# Mutations at the interface between a minibinder and SixA

The target was the bacterial phosphohistidine phosphatase SixA.

Target sequence: MIYLVHHGQATDATVSAQRPLTTFGQRAVERLAGRLVEQGICPAEIWHSGKLRARQTGNVLLTRCNPDAQFVMVRGLQPADPSDIMADRLAGEQREIMLIGHMPNLPRLLRRLIGRIGDKHEIEFPPHGVVALESNDGGMTWREQWRCGNSD

Starting minibinder sequence: QSFFFRFRNYASLSQAEKDEVVQLFQEFFQRNGFDRRDARYFILENGDDYGFDSAEIQALIDDVFARFLQ

Modelled complex:
Amino acid sequence: MIYLVHHGQATDATVSAQRPLTTFGQRAVERLAGRLVEQGICPAEIWHSGKLRARQTGNVLLTRCNPDAQFVMVRGLQPADPSDIMADRLAGEQREIMLIGHMPNLPRLLRRLIGRIGDKHEIEFPPHGVVALESNDGGMTWREQWRCGNSD
Amino acid sequence: QSFFFRFRNYASLSQAEKDEVVQLFQEFFQRNGFDRRDARYFILENGDDYGFDSAEIQALIDDVFARFLQ
């Protein structure tokens, strides 16, 4: 299982150039984390882009879901990064990993990982939400198991 | 990146400067294989990193989409 996570709502850059999470965004990520804990989700690793909004989102998930998880910045999660970077890195992955990313990298990565088999329509990513992907062949192919918006 | 910092305050740009911004975004999107959906997501999600307010982001989107079909 891997989990693609869109960072929480971030502050306008005209308010703060670093664009930290808003108070609303922080609380929403904490509610999301509580739902993931209830499902028994305990990632071995949490990967983020290095942008403050992604690091803050990842820190909530780290603290709530598994404080012992490896919490690292990785290439391939920036908004404009090619999806092939992360898709190649995930090839053969068998560990439980949360990936904290941005638009449009996340929907592009999702389409790259699950393919567009029989579907020519836009594959959307839930804003500030999570898409859970499963592999039954040791990380060589991926399918969406479930997704969760941040509205609850 | 750093080239996006050149074009802060989009609404205050001359038409020639706006045309340059639009062209740079179009070239960036083409180089990265962005379709219109990806380009819209990029501008909406990341436009704030360049100091644009909501109205400026929408004006930028409208200008890029008017020319993005190339």
């Amino acid at each position: 299982m891997i989990y693609l996570v869109h960072h929480g709502q971030a502050t306008d850059a005209t308010v703060s150039a670093q664009r930290p999470l808003t108070t609303f965004g922080q609380r929403a990520v904490e509610r999301l984390a509580g739902r993931l804990v209830e499902q028994g989700i305990c990632p071995a690793e949490i990967w983020h882009s290095g942008k403050l909004r992604a690091r803050q989102t990842g820190n909530v998930l780290l603290t709530r879901c598994n404080p012992d998880a490896q919490f690292v910045m990785v290439r391939g999660l920036q908004p404009a990064d090619p999806s092939d970077i992360m898709a190649d890195r995930l090839a053969g992955e068998q560990r439980e990993i949360m990936l904290i990313g941005h638009m449009p990298n996340l929907p592009r990565l999702l389409r790259r990982l699950i393919g567009r088999i029989g579907d020519k329509h836009e594959i959307e990513f839930p804003p500030h939400g999570v898409v859970a992907l499963e592999s039954n062949d040791g990380g060589m192919t991926w399918r969406e198991q479930w997704r969760c918006g941040n509205s609850d | 990146q750093s080239f996006f910092f050149r074009f802060r305050n989009y609404a205050s740009l001359s038409q020639a400067e706006k045309d340059e911004v639009v062209q740079l975004f179009q070239e960036f999107f083409q180089r990265n294989g962005f379709d219109r959906r990806d380009a819209r997501y990029f501008i909406l999600e990341n436009g704030d990193d360049y100091g644009f307010d909501s109205a400026e982001i929408q004006a930028l989107i409208d200008d890029v989409f008017a020319r993005f079909l190339q």

All structures and changes in binding described here were computed by a model that assessed predicted interfaces, and none was measured.

## The binder's first and second helices

F28V + D38Y, in the binder's first and second helices respectively, ranked lower than the starting design and was dropped. The model placed neither design reliably on SixA, so contacts could not explain the difference.

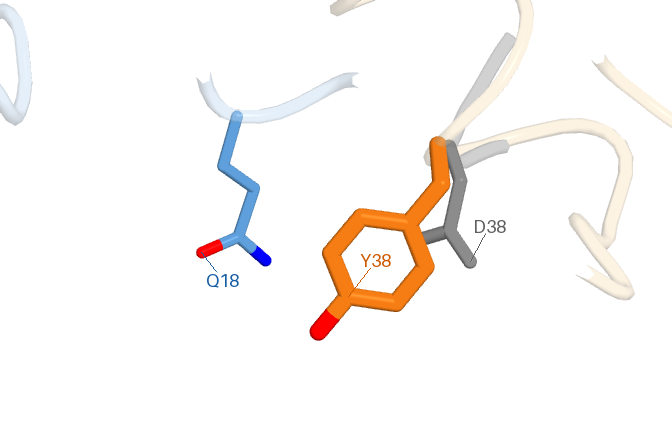
D38Y near target Q18, with the old binder overlaid on the new pose, the old side chain in gray, the new in orange and the target residue in blue. Only one of the repeated predictions is pictured each time, with dashes for its possible hydrogen bonds; the description keeps to bonds found in a majority of the models.

N32K, in the first helix, raised the predicted affinity and became the best design so far. The binder now had a well-defined pose, in which K32 lay against target A80 and its backbone hydrogen-bonded to target R108. Since that bond did not require lysine, the benefit may have come from the long side chain's contact with A80, or from lysine's greater preference for helices.

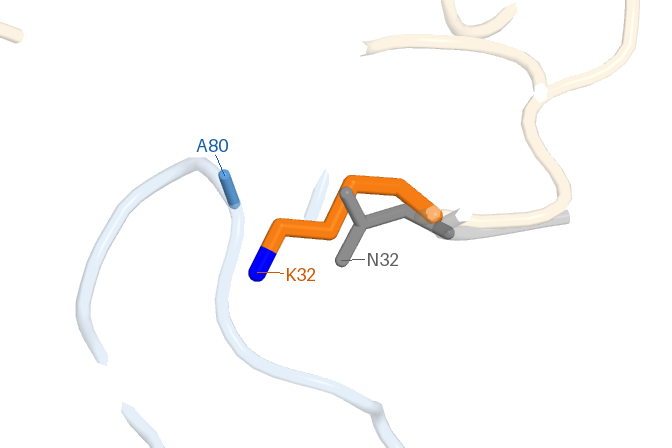
N32K beside target A80.

## Along the second helix

With D48N + D49A, predicted affinity fell sharply, and the pose became uncertain. Binder D48 had touched target D12, A13 and R19, uncomfortably near the like charge of D12, while binder D49 had formed salt bridges with target R19 and R53. Losing those bridges plausibly outweighed any relief of repulsion, although the mutations were not tested separately.

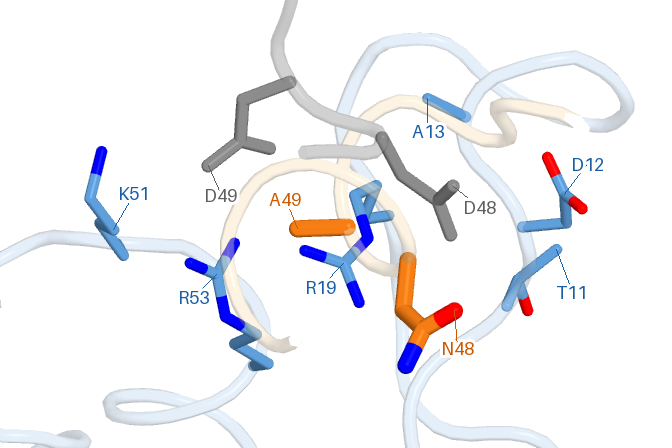
D48N + D49A overlaid on the earlier pose, near target D12, A13, R19 and R53.

R37N + E45L ranked far lower than the best design so far and could not be placed reliably. Binder R37 had paired with target E124, despite the like charge of target R111 nearby. Binder E45 had hydrogen-bonded to target H6, rested on target M103 and made a backbone hydrogen bond to target R19. Asparagine could not preserve the salt bridge, nor leucine a side-chain hydrogen bond, and either loss may have mattered.

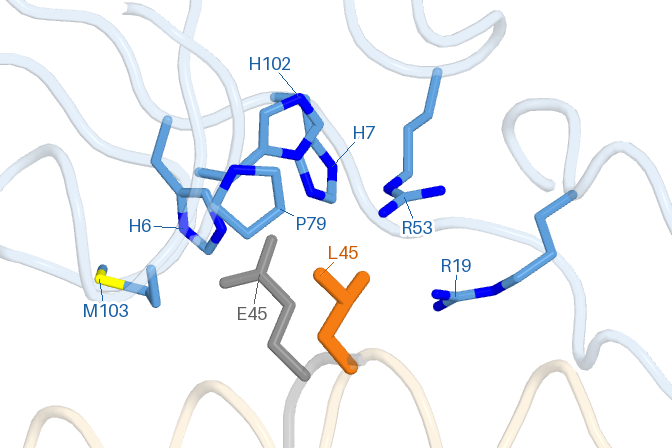
E45L overlaid on the earlier pose, near target H6, R19 and M103.

F28L + D38Q made the design much less likely to bind, by the model. Binder F28 had contacted target A80, and binder D38 had lain against target P104 and R108, forming salt bridges with target R108 and R111. No clear pose remained, perhaps because neutral glutamine was a poorer partner for the arginines, or because leucine could not fill the aromatic ring's place.

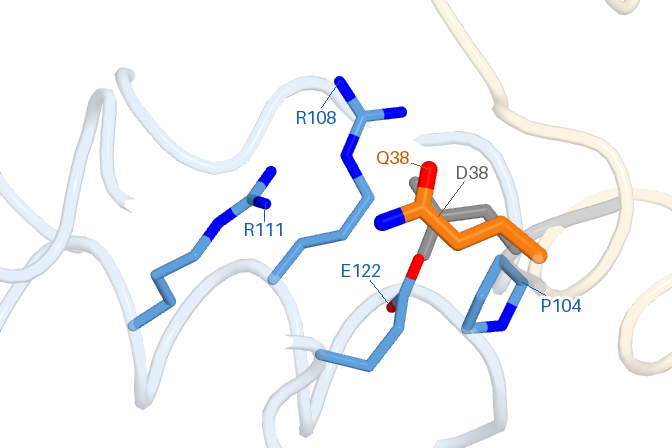
D38Q with target P104, R108, R111 and E122.

Predicted affinity dropped steeply for D38Q + D49L, and the binder's placement was again unresolved. The variant removed the carboxylates facing target R108 and R111 on one side and target R19 and R53 on the other. This suggested that the arginine-rich surface favored acidic partners, without showing which mattered more.

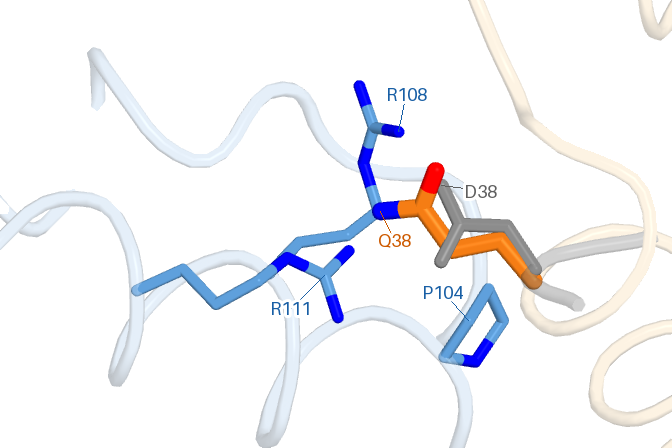
D38Q overlaid on the earlier pose, beside target P104, R108 and R111.

The D38V + E45Q variant ranked far lower and had no dependable pose. Valine could not maintain the salt bridges to target R108 and R111, and its branched side chain generally suits helices poorly. Glutamine could in principle still have hydrogen-bonded to target H6, making it chemically the milder change, but its effect was not isolated.

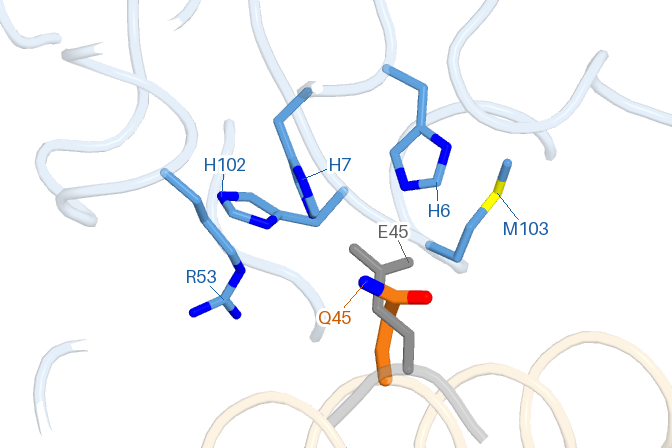
E45Q overlaid on the earlier pose, near target H6, R53 and M103.

E45R + N46Y caused a large fall in predicted affinity. Binder N46 had touched target P79 and hydrogen-bonded to target R53 and the backbone of target M103. A bulky tyrosine may not have fitted there, while arginine at binder position 45 brought positive charge toward target R19 and R53. Either could explain why the model no longer settled on a pose.

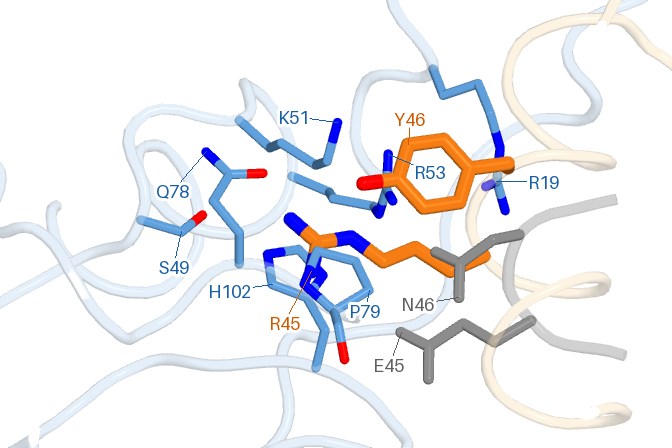
E45R + N46Y overlaid on the earlier pose, near target R19, K51, R53 and P79.

By the model, K32W + D49W was far less likely to bind, and its position on SixA was unclear. Large, neutral rings replaced both the lysine beside target A80 and the aspartate bridging target R19 and R53. Tryptophan can stack against arginine, but nothing suggested that such stacking compensated here.

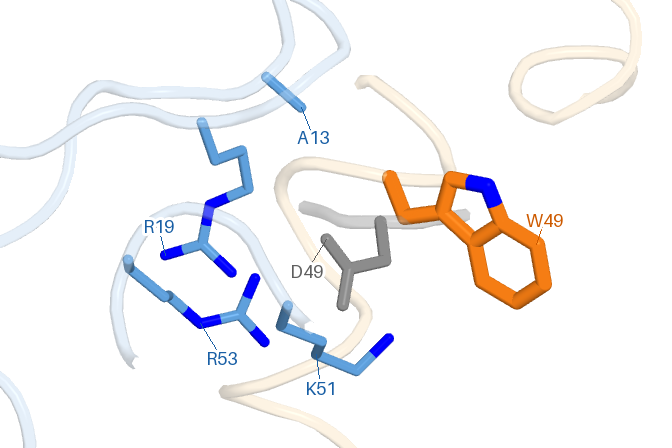
D49W overlaid on the earlier pose, with target A13, R19, K51 and R53.

E45Y + D48P ranked far higher, and both mutations joined N32K in the best design so far. Binder Y45 packed against target H6 and M103, giving up the hydrogen bond to H6 but keeping the backbone bond to target R19. Binder P48 still touched target R19 and no longer held a negative charge beside target D12. Aromatic packing and reduced repulsion were both plausible causes of the gain, which came even though binder Y41 lost contact with target P107.

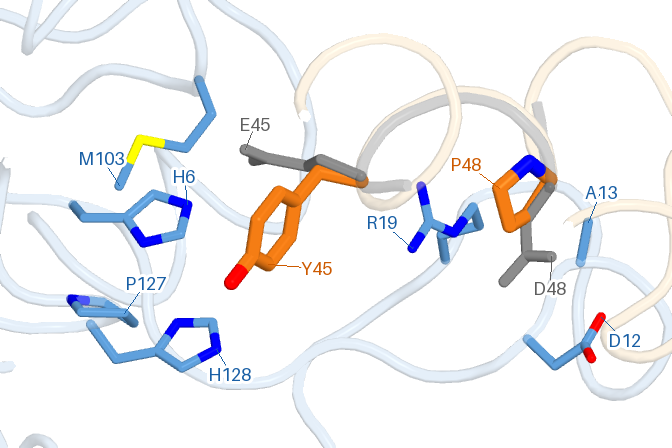
E45Y + D48P among target H6, D12, R19, M103 and H128.

## The loop and outlying positions

G33D + R37Y lowered the predicted affinity greatly and left the pose in doubt. Binder G33, in the loop after the first helix, had made a backbone hydrogen bond to target R108, and binder R37 by this stage lay against target E122. The loop may have needed glycine's conformational freedom, or tyrosine may have suited the acidic neighbor less well than arginine.

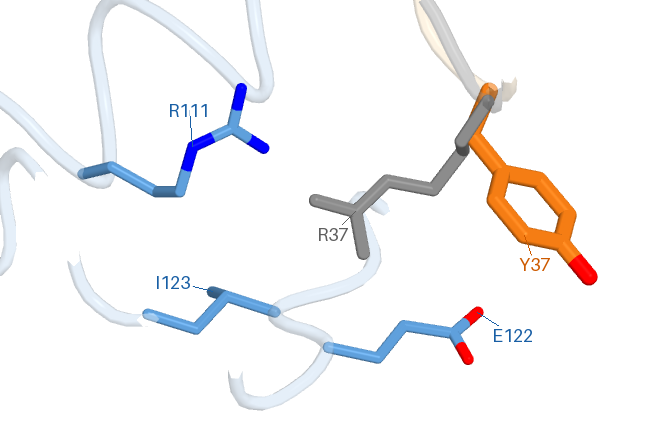
R37Y overlaid on the earlier pose, near target R111, E122 and I123.

F65N, in the third helix, left the ranking essentially unchanged and was not retained. Neither residue made a persistent contact with SixA, which may be why so different a side chain was tolerated.

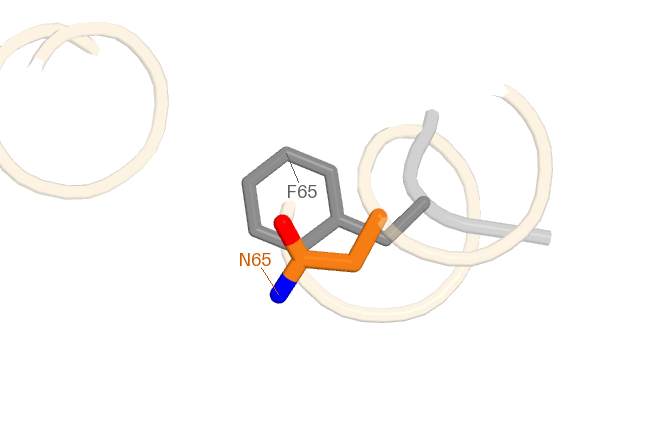
F65N, with no target residue close enough to be drawn.

Predicted affinity rose with Q26Y + D35T, which became the best design so far. Neither position, in the first helix and the loop respectively, touched the target consistently before or after mutation. Binder Y41 regained its contact with target P107, hinting at an indirect effect, but the contacts did not otherwise explain the rise.

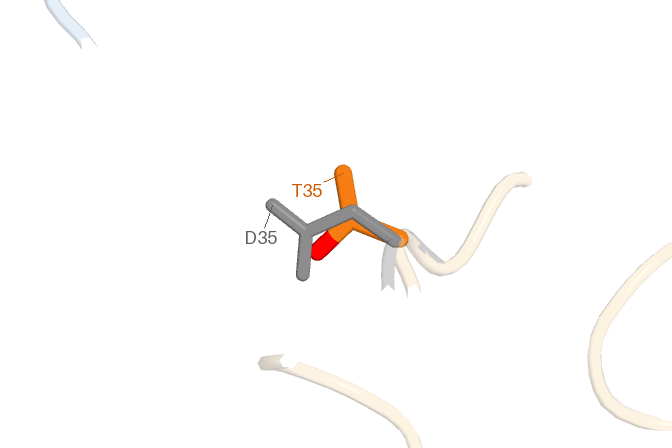
D35T, with no target residue near enough to show.

## The binder face around target M103 and P104

Y45L + N46I ranked far below the best design so far and lacked a reliable pose. Binder Y45 had been lying against target H6, M103 and H128, a surface that leucine might cover less well. Isoleucine's side chain also could not reproduce the hydrogen bonds from binder N46 to target R53 and the target M103 backbone.

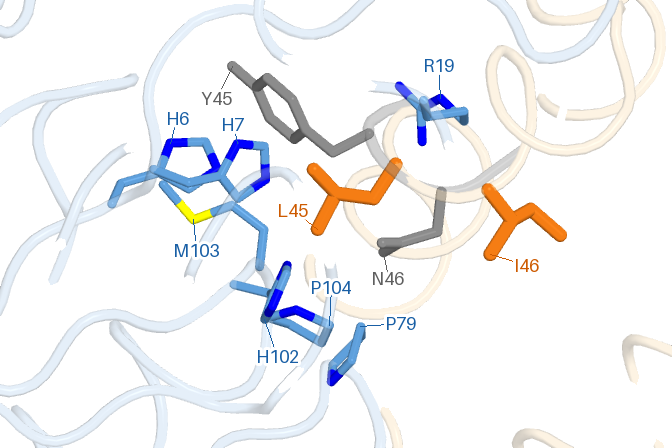
Y45L + N46I overlaid on the earlier pose, near target H6, P79 and M103.

The model judged Y41L + F42Y much less likely to bind and gave it no settled placement. Binder Y41 had covered target M103, P104 and P107, and binder F42 had covered target P79, A80 and P104. Removing one ring may have cost packing, while adding a hydroxyl to the other may have crowded a nonpolar patch.

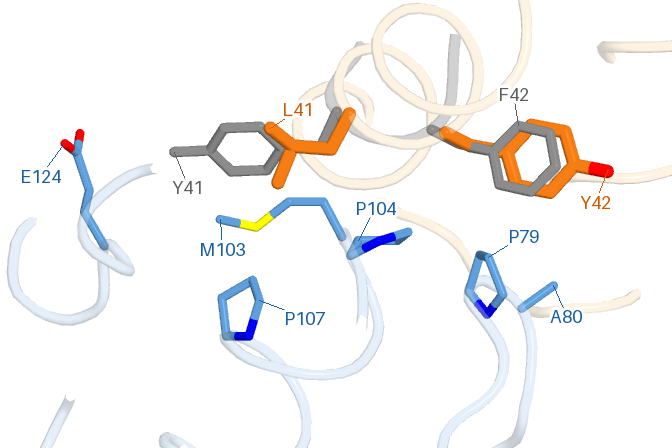
Y41L + F42Y overlaid on the earlier pose, near target P79, A80, M103, P104 and P107.

With D38E, predicted affinity stayed about the same, and aspartate was kept. Glutamate preserved the contacts with target P104 and R108, including the salt bridge to R108, suggesting that an acid of either length could serve. Elsewhere, binder T35 reached target E122 and binder R37 paired with target E124, while binder Y41 lost target P107, with no clear net effect.

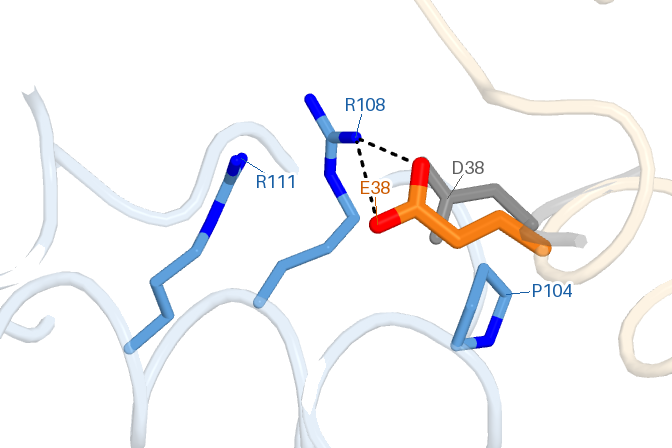
D38E beside target P104, R108 and R111.

## The interface as a whole

The best design overall carried Q26Y + N32K + D35T + E45Y + D48P. It ranked far higher than the starting design, and its interface was predicted with confidence.

Final sequence: QSFFFRFRNYASLSQAEKDEVVQLFYEFFQRKGFTRRDARYFILYNGPDYGFDSAEIQALIDDVFARFLQ

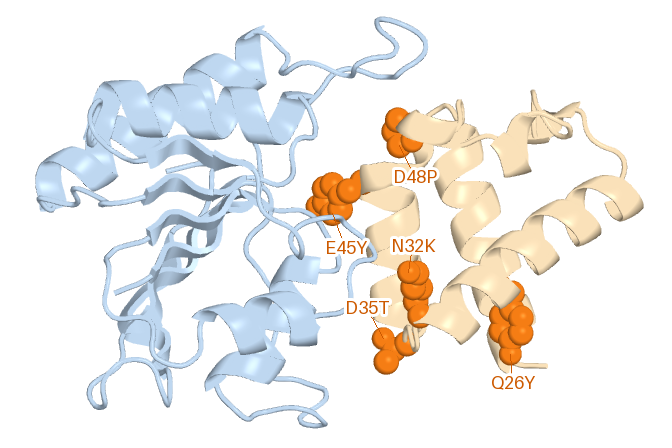
The final complex, with SixA in pale blue, the binder in pale orange and the side chains that differ from the start as orange spheres.

The predictions favored a second helix with aromatic side chains flanked by acids. Binder Y41 and F42 covered the nonpolar surface of target P79, A80, M103, P104 and P107, while binder Y45 met target H6, M103 and H128. The small polar amide of binder N46 supplied hydrogen bonds. On either side, aspartate or glutamate at binder position 38 paired with target R108, and binder D49 with target R19 and R53. Uncharged proline at binder position 48, near target D12, was favored in combination with Y45. Outside this helix, binder F28, K32 and F34 rested against target A80, and the backbone of binder K32 and G33 engaged target R108.

The predictions argued against removing the acids at binder positions 38 and 49, exchanging the rings at 41 and 45 for leucine, adding a hydroxyl at 42, placing positive charge at 45 or bulky side chains at 46, and replacing the loop glycine with aspartate. Each of these cautions came from paired mutations, so the cost of any one alone remained an inference.